User: The target is an ArnR1-like winged helix-turn-helix domain-containing protein.

Target sequence: MKNRSRMDIASAMLEIAQGGAIKTRIMYSAFISFPQLKEYLEILVDRGMLEYAPKEGVYRTTESGRRFLKTYKEVGQTLYPKESKITKITATTTTTTAAGLH

Starting nanobody, numbered sequentially along the chain: EVQLVESGGGVVQPGGSLRLSCAASGFTSGRGFMYWYRQAAGIERELIASISYGGRASYVDSVKGRFTISRDNSENTMYLQMNSLRAEDTGLYYCAKDDPDAGGEVDDRYPADYWGQGTLVTVSS

In silico complex, binder last:
């Protein structure tokens, strides 16, 4: 897995938890360690972007968290416009390497 | 060594109040969710309240409006103010805490990394 910024990790967790998610699903779907899970869950709850529902045992993305996700995606598109250049380069390089073997 | 020590339990009549305390020691930092669980005789432990380091609290419906969880990060102490106590509140009350600096395995049923020994609350006429 390539290195991700803290904002990338937070955004992944918020996306996974939009419908409510238990800790295990957040950890595995966001590809983070258990210490990272504990750290980020508390940060996101403290900042009001996740809420914890103790009866159900789930974390759920709040309206504030959804606004963060929207803004994060818009900033990413501004800095790295949606285009296949990076995907094409990665896919071409990977495909050429893989195709060259079989 | 990590320790969580509960205090403040006792016998009280219905409608009464108690304040539980949980002193945390031995942690590398004070960060991590803290929790109150309770266990009535013959029943599994149930989470009743949680609080983040920044003070964001959550409650189950059965205690909402009657119980208040709080924490004092400078003293590494968590509290549970229990008002309007009922017979069904009788049980052993456990303090529990996450430690973001520790490893371990994720557990969705009993998520906390560390647990106290419990303090007994009896609500009886």

All structures and outcomes here are computed predictions, not measurements.

If p.Gly32Asn is made, would you expect a stronger or weaker binder?

Expert: Weaker, by prediction. Gly32 in the binder's CDR1 hydrogen-bonds through its backbone to Glu42 on a target helix. Asn32 hardly reaches that glutamate, and binder Phe33 loses its backbone bond to it too, although binder Arg31 gains a salt bridge with target Asp46. The loop may need glycine's flexibility. The starting design remains the reference, the best so far.

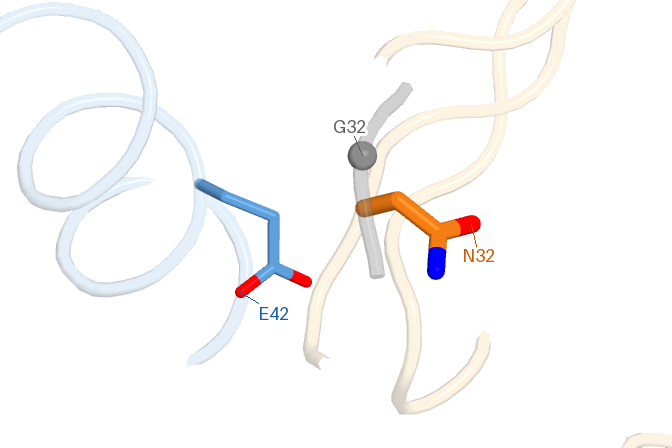
The p.Gly32Asn site beside target Glu42, with the old residue gray, the new one orange and the target's residue blue. Here and below, any dashes link polar atoms that lie close in one sampled model; a bond that most other predictions lack is treated as absent in the text.

User: Is the p.Asp113Ile variant a weaker or stronger predicted partner?

Expert: Much weaker, it appears from the prediction. Asp113 in CDR3 forms a salt bridge with target Lys38. Isoleucine has no charge to offer the lysine, which may be why the variant cannot be placed reliably on the target.

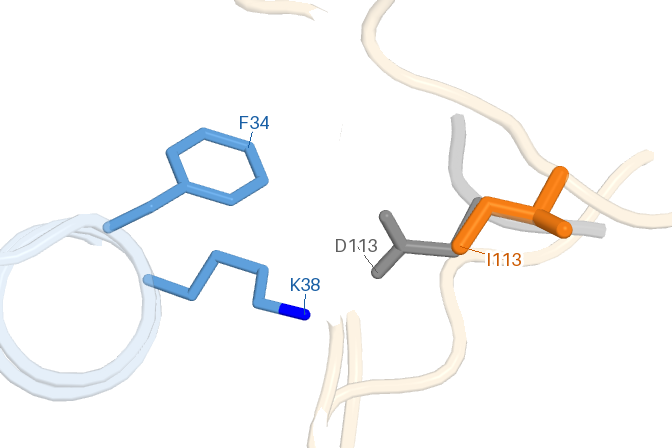
The p.Asp113Ile site with target Phe34 and Lys38.

User: Explain what p.Arg56Tyr with p.Val106Ala does to modelled binding.

Expert: The pair enhances predicted binding and becomes the reference. In CDR2, Tyr56 lies against target Val45 as arginine does, but gives up a hydrogen bond to the target's Asp46 backbone. In CDR3, Ala106 keeps valine's hydrophobic contacts with target Met27 and Phe34, while both it and binder Pro111 let go of target Lys23. These contacts do not explain the gain, and neither mutation can take sole credit.

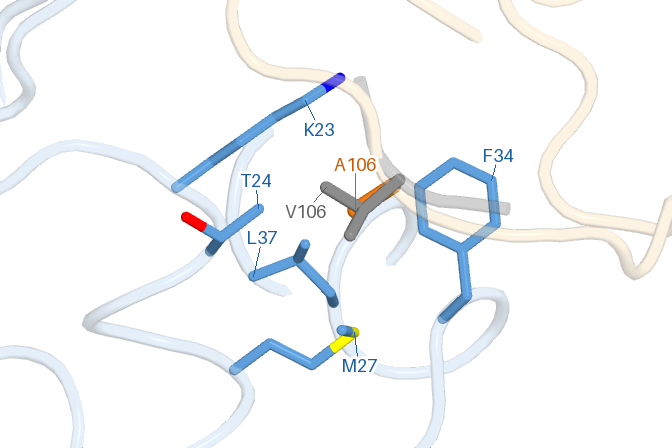
The p.Val106Ala site with target Lys23, Thr24, Met27, Phe34 and Leu37.

User: Hypothetically, would p.Tyr53Asn with p.Pro100Arg make this binder worse or better?

Expert: Far worse, as modelled. Tyr53 in CDR2 rests against target Glu42 and bonds to it through the backbone, whereas Asn53 only grazes target Asp46. In CDR3, Arg100 trades proline's contact with target Lys38 for packing against Glu39 and a salt bridge to Glu42. Binder Phe33 loses its backbone bond, and binder Asp98 leaves Lys38. The new charge pairing apparently cannot compensate.

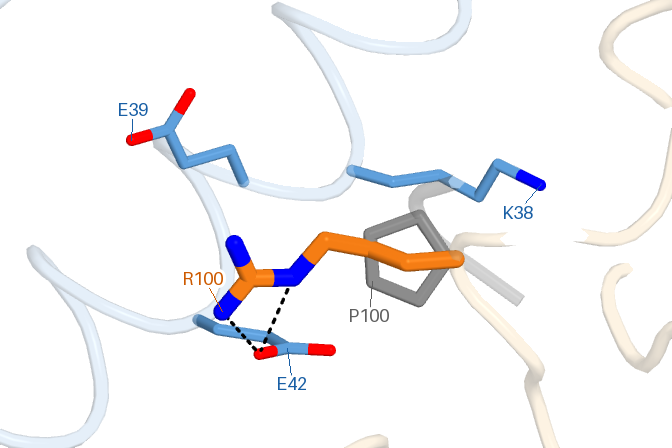
The p.Pro100Arg site with target Lys38, Glu39 and Glu42.

User: True or false: p.Ala106Gly would outperform the reference in predicted binding.

Expert: False, it is predicted to underperform by a wide margin. Binder Ala106 sets its methyl group against target Met27 and Phe34, while glycine merely brushes target Lys23. Valine and alanine both reach this hydrophobic patch, suggesting that it calls for a nonpolar side chain.

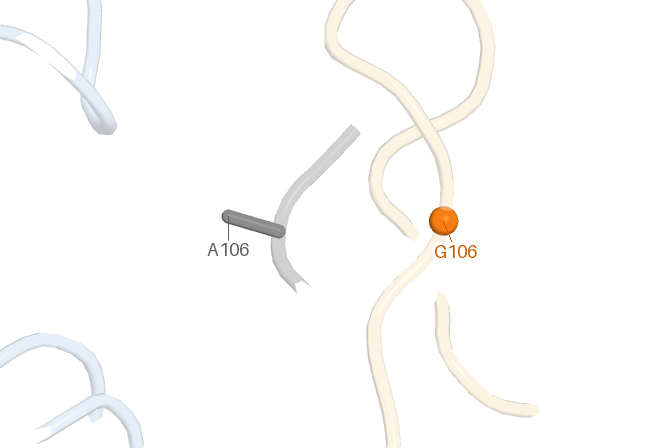
The p.Ala106Gly site, with the old binder laid onto the new pose and no target residue near enough to draw.

User: If p.Pro100Phe is made, would you call the modelled result a stronger or weaker binder?

Expert: Much weaker, by prediction. Binder Phe100 keeps proline's contact with target Lys38, adds a backbone hydrogen bond to it and reaches target Glu39. However, binder Phe33 and Tyr53 lose their backbone bonds to target Glu42, and binder Ser50 parts from target Tyr52. Proline's rigid ring may help the surrounding loops sit properly.

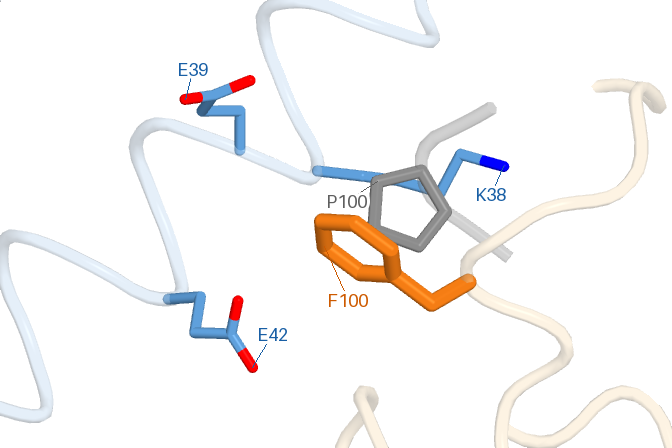
The p.Pro100Phe site with target Lys38, Glu39 and Glu42.

User: Is the p.Phe33Pro variant expected to be a weaker or stronger partner?

Expert: Far weaker, the prediction suggests. Phe33 in CDR1 nestles against target Leu41, Glu42 and Val45, with a backbone hydrogen bond to Glu42. Proline lacks both the aromatic ring and a backbone NH, and either loss could explain why no dependable binding arrangement emerges.

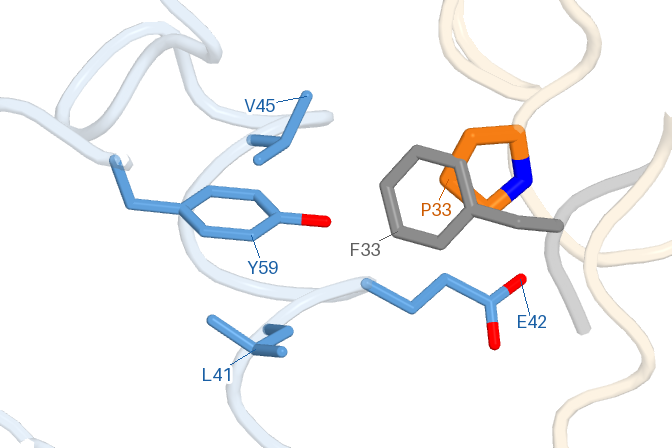
The p.Phe33Pro site with target Leu41, Glu42, Val45 and Tyr59.

User: Explain what p.Gly55Arg does to predicted binding.

Expert: It leaves predicted binding about unchanged, so the reference keeps Gly55. Either residue at this CDR2 position only skims target Asp46. Arginine forms no salt bridge there, and probably points into solvent.

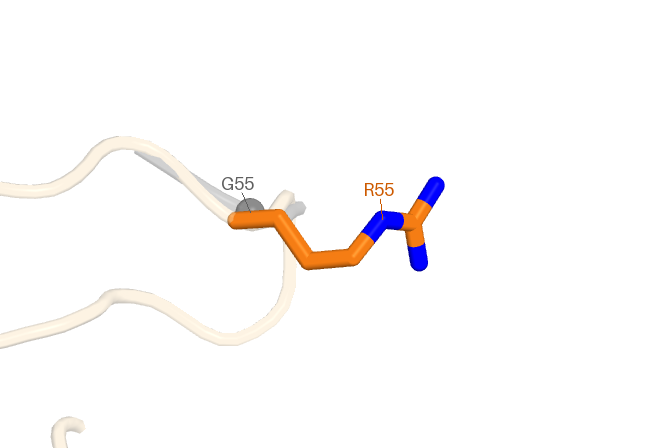
The p.Gly55Arg site, with no target residue close enough to draw.

User: Hypothetically, would p.Gly32His with p.Pro100Gln make binding worse or better?

Expert: Much worse, as computed. In the reference, binder Gly32 bonds to target Glu42 and binder Pro100 leans on target Lys38; the variant has no trustworthy placement. Both mutations replace residues with unusual backbone preferences and may reshape their loops, but this trial cannot divide the blame.

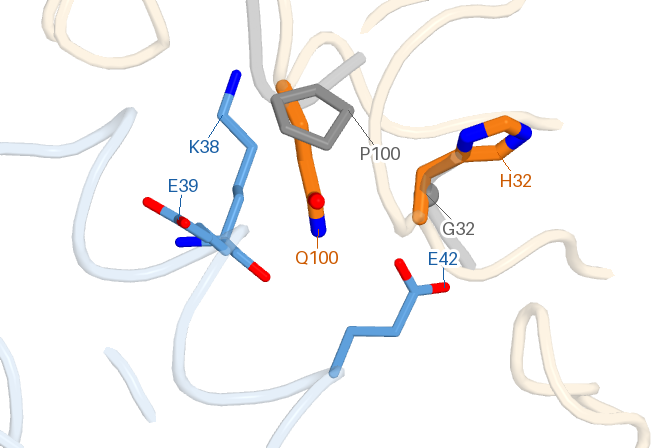
The p.Pro100Gln and p.Gly32His variant laid onto the reference pose, with target Lys38, Glu39 and Glu42.

User: True or false: p.Asp108Asn would beat the reference in modelled binding.

Expert: False, it is expected to fall far short. Asp108 in CDR3 sits against target Ile22 and Thr24, hydrogen-bonding to the backbone of Lys23 and Thr24 and to the Thr24 side chain. With asparagine, the binder's position becomes uncertain. The sizes are similar, so the site probably needs a charged carboxylate, whose oxygens both accept hydrogen bonds.

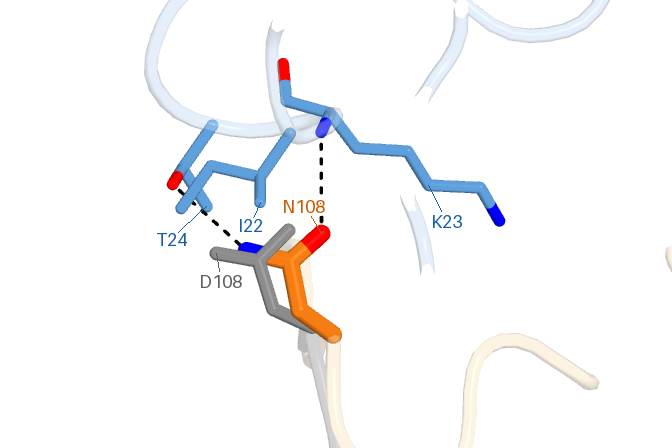
The p.Asp108Asn site with target Ile22, Lys23 and Thr24.

User: If p.Ser52Tyr and p.Gly104Leu are made together, would you expect a stronger or weaker binder?

Expert: Far weaker, according to the prediction. Ser52 in CDR2 hydrogen-bonds to target Asp46, while Gly104 in CDR3 scarcely meets target Phe34. The variant yields no convincing complex. Tyrosine may be too long to reproduce serine's bond, or leucine may strain its loop.

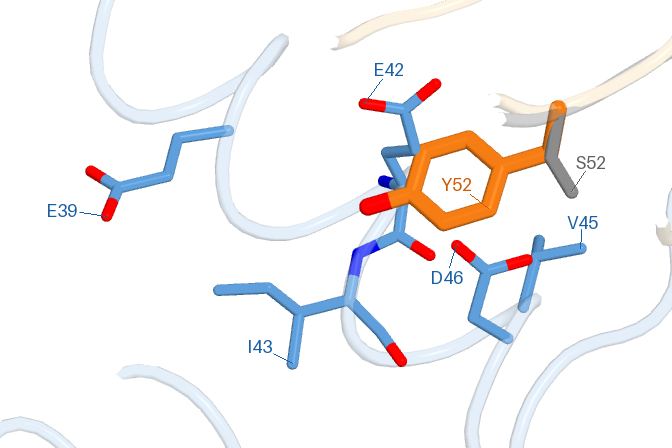
The p.Ser52Tyr site, with the variant laid onto the reference pose beside target Glu39, Glu42, Ile43, Val45 and Asp46.

User: Is the variant with p.Ser52Met and p.Ala102Arg a weaker or stronger predicted partner?

Expert: Much weaker, it appears from the modelling. Methionine lacks the hydroxyl that binder Ser52 offers target Asp46. Ala102 in CDR3 makes a backbone hydrogen bond to target Lys38, so arginine there could bring like charges together. Without a reliable structure for the variant, either remains a possible cause.

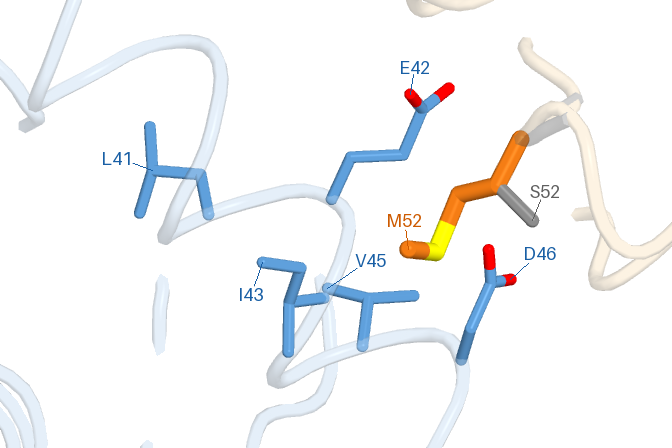
The p.Ser52Met site, with the variant laid onto the reference pose beside target Leu41, Glu42, Ile43, Val45 and Asp46.

User: Explain what p.Gly32Lys with p.Tyr56Arg does to computed binding.

Expert: The pair severely impairs predicted binding. The reference has Gly32 bonded to target Glu42 and Tyr56 against target Val45, but the variant's contacts cannot be assigned with confidence. Since the starting design accommodates Arg56, suspicion falls more on binder Lys32, though the trial does not isolate it.

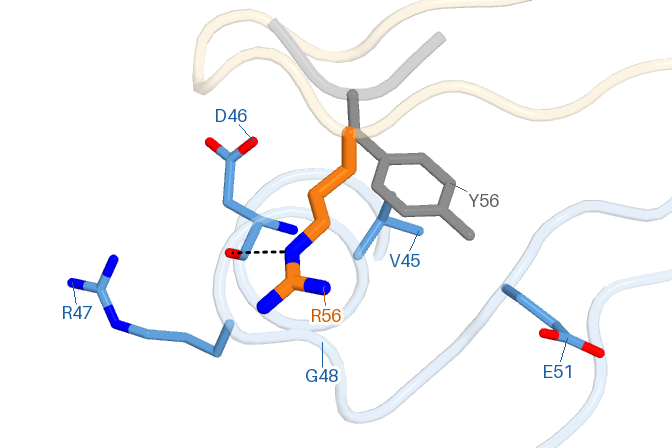
The p.Tyr56Arg site with target Val45, Asp46, Arg47, Gly48 and Glu51.

User: Hypothetically, would p.Gly103Phe with p.Asp113Glu make this binder worse or better?

Expert: Far worse, by prediction. In CDR3, Phe103 presses on target Pro35, which glycine only grazes, but Glu113 fails to keep aspartate's salt bridge to target Lys38. Binder Asp98 also leaves that lysine, and binder Ala106 exchanges target Met27 for Lys23. Charge alone may not suffice at position 113, or the new ring may displace the loop.

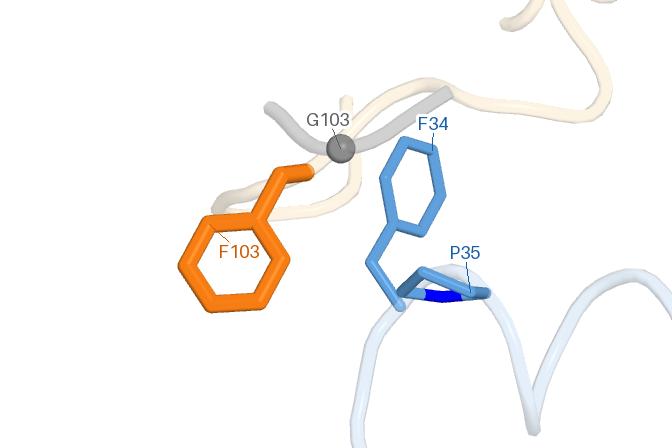
The p.Gly103Phe site with target Phe34 and Pro35.

User: True or false: p.Ser52Gly would outperform the reference in predicted binding.

Expert: False, it is predicted to underperform badly. Glycine removes the binder hydroxyl that bonds to target Asp46, and no credible placement remains. With no added bulk or second mutation, this points to serine itself mattering, probably through that bond.

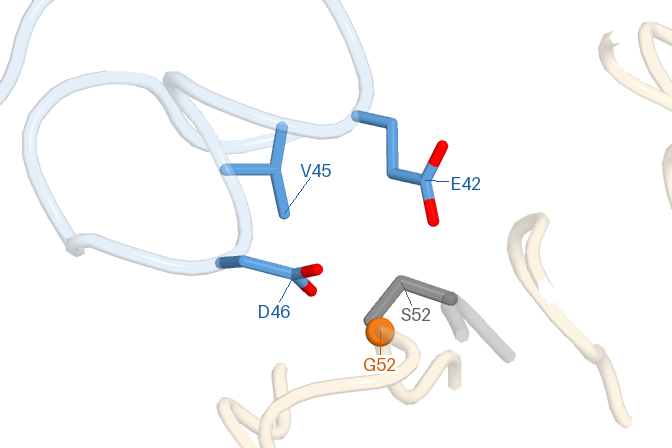
The p.Ser52Gly site with target Glu42, Val45 and Asp46.

User: If p.Ser50Arg is made, would you call the predicted result a stronger or weaker binder?

Expert: Stronger, as modelled, and it becomes the reference. Ser50 in CDR2 touches target Tyr52. Arginine keeps that contact and extends to target Tyr59, packing against it and forming a hydrogen bond. Its long chain and hydrogen-donating tip seem well suited to these tyrosines on the target's strands.

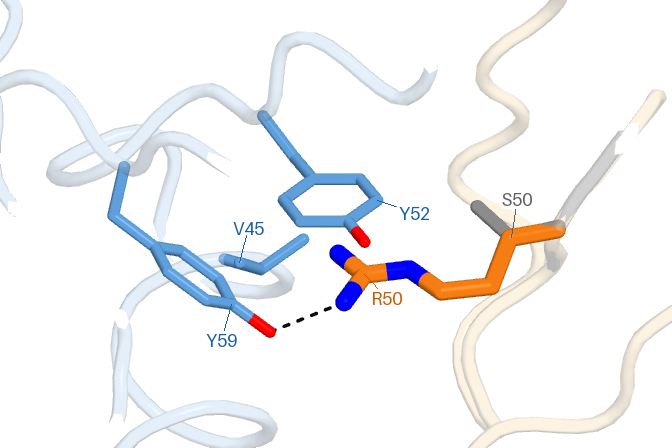
The p.Ser50Arg site with target Val45, Tyr52 and Tyr59.

User: Which design is best overall?

Expert: The one carrying p.Ser50Arg, p.Arg56Tyr and p.Val106Ala. It is predicted to bind far better than the starting design, with a confidently modelled interface.

Its sequence: EVQLVESGGGVVQPGGSLRLSCAASGFTSGRGFMYWYRQAAGIERELIARISYGGYASYVDSVKGRFTISRDNSENTMYLQMNSLRAEDTGLYYCAKDDPDAGGEADDRYPADYWGQGTLVTVSS

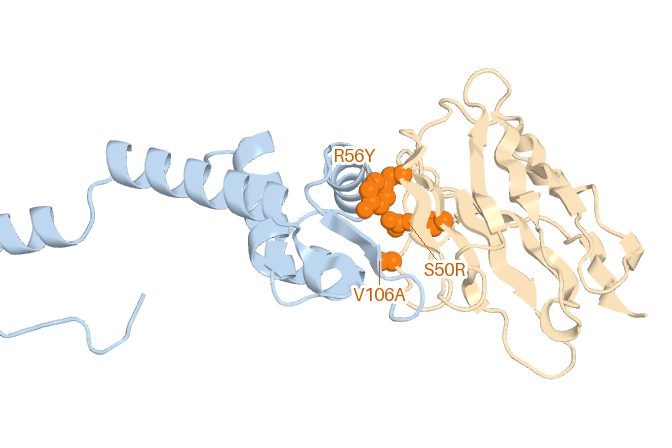
The whole final complex, with the target pale blue, the binder pale orange and the side chains that differ from the start as orange spheres.

User: What does this target want from a binder?

Expert: Along the target helix bearing Glu42, Val45 and Asp46, the predictions favor a binder with flexible Gly32, aromatic Phe33 and the small hydroxyl of Ser52, with the backbone bonds to Glu42 intact. Facing the target's strand tyrosines, they favor the reach of Arg50.

In CDR3, they favor Asp108 for target Lys23 and Thr24, Asp113 for target Lys38, proline at 100, and a small nonpolar side chain at 106 for target Met27 and Phe34. Binder Tyr56 and Ala106 are supported as an improvement only together, while position 55 tolerates arginine without benefit.

The predictions argue against neutralizing those aspartates, enlarging binder Gly32, replacing binder Phe33 or Pro100, or trimming positions 52 and 106 to glycine. They also disfavor new salt bridges or packing gained at the expense of the backbone bonds to target Glu42.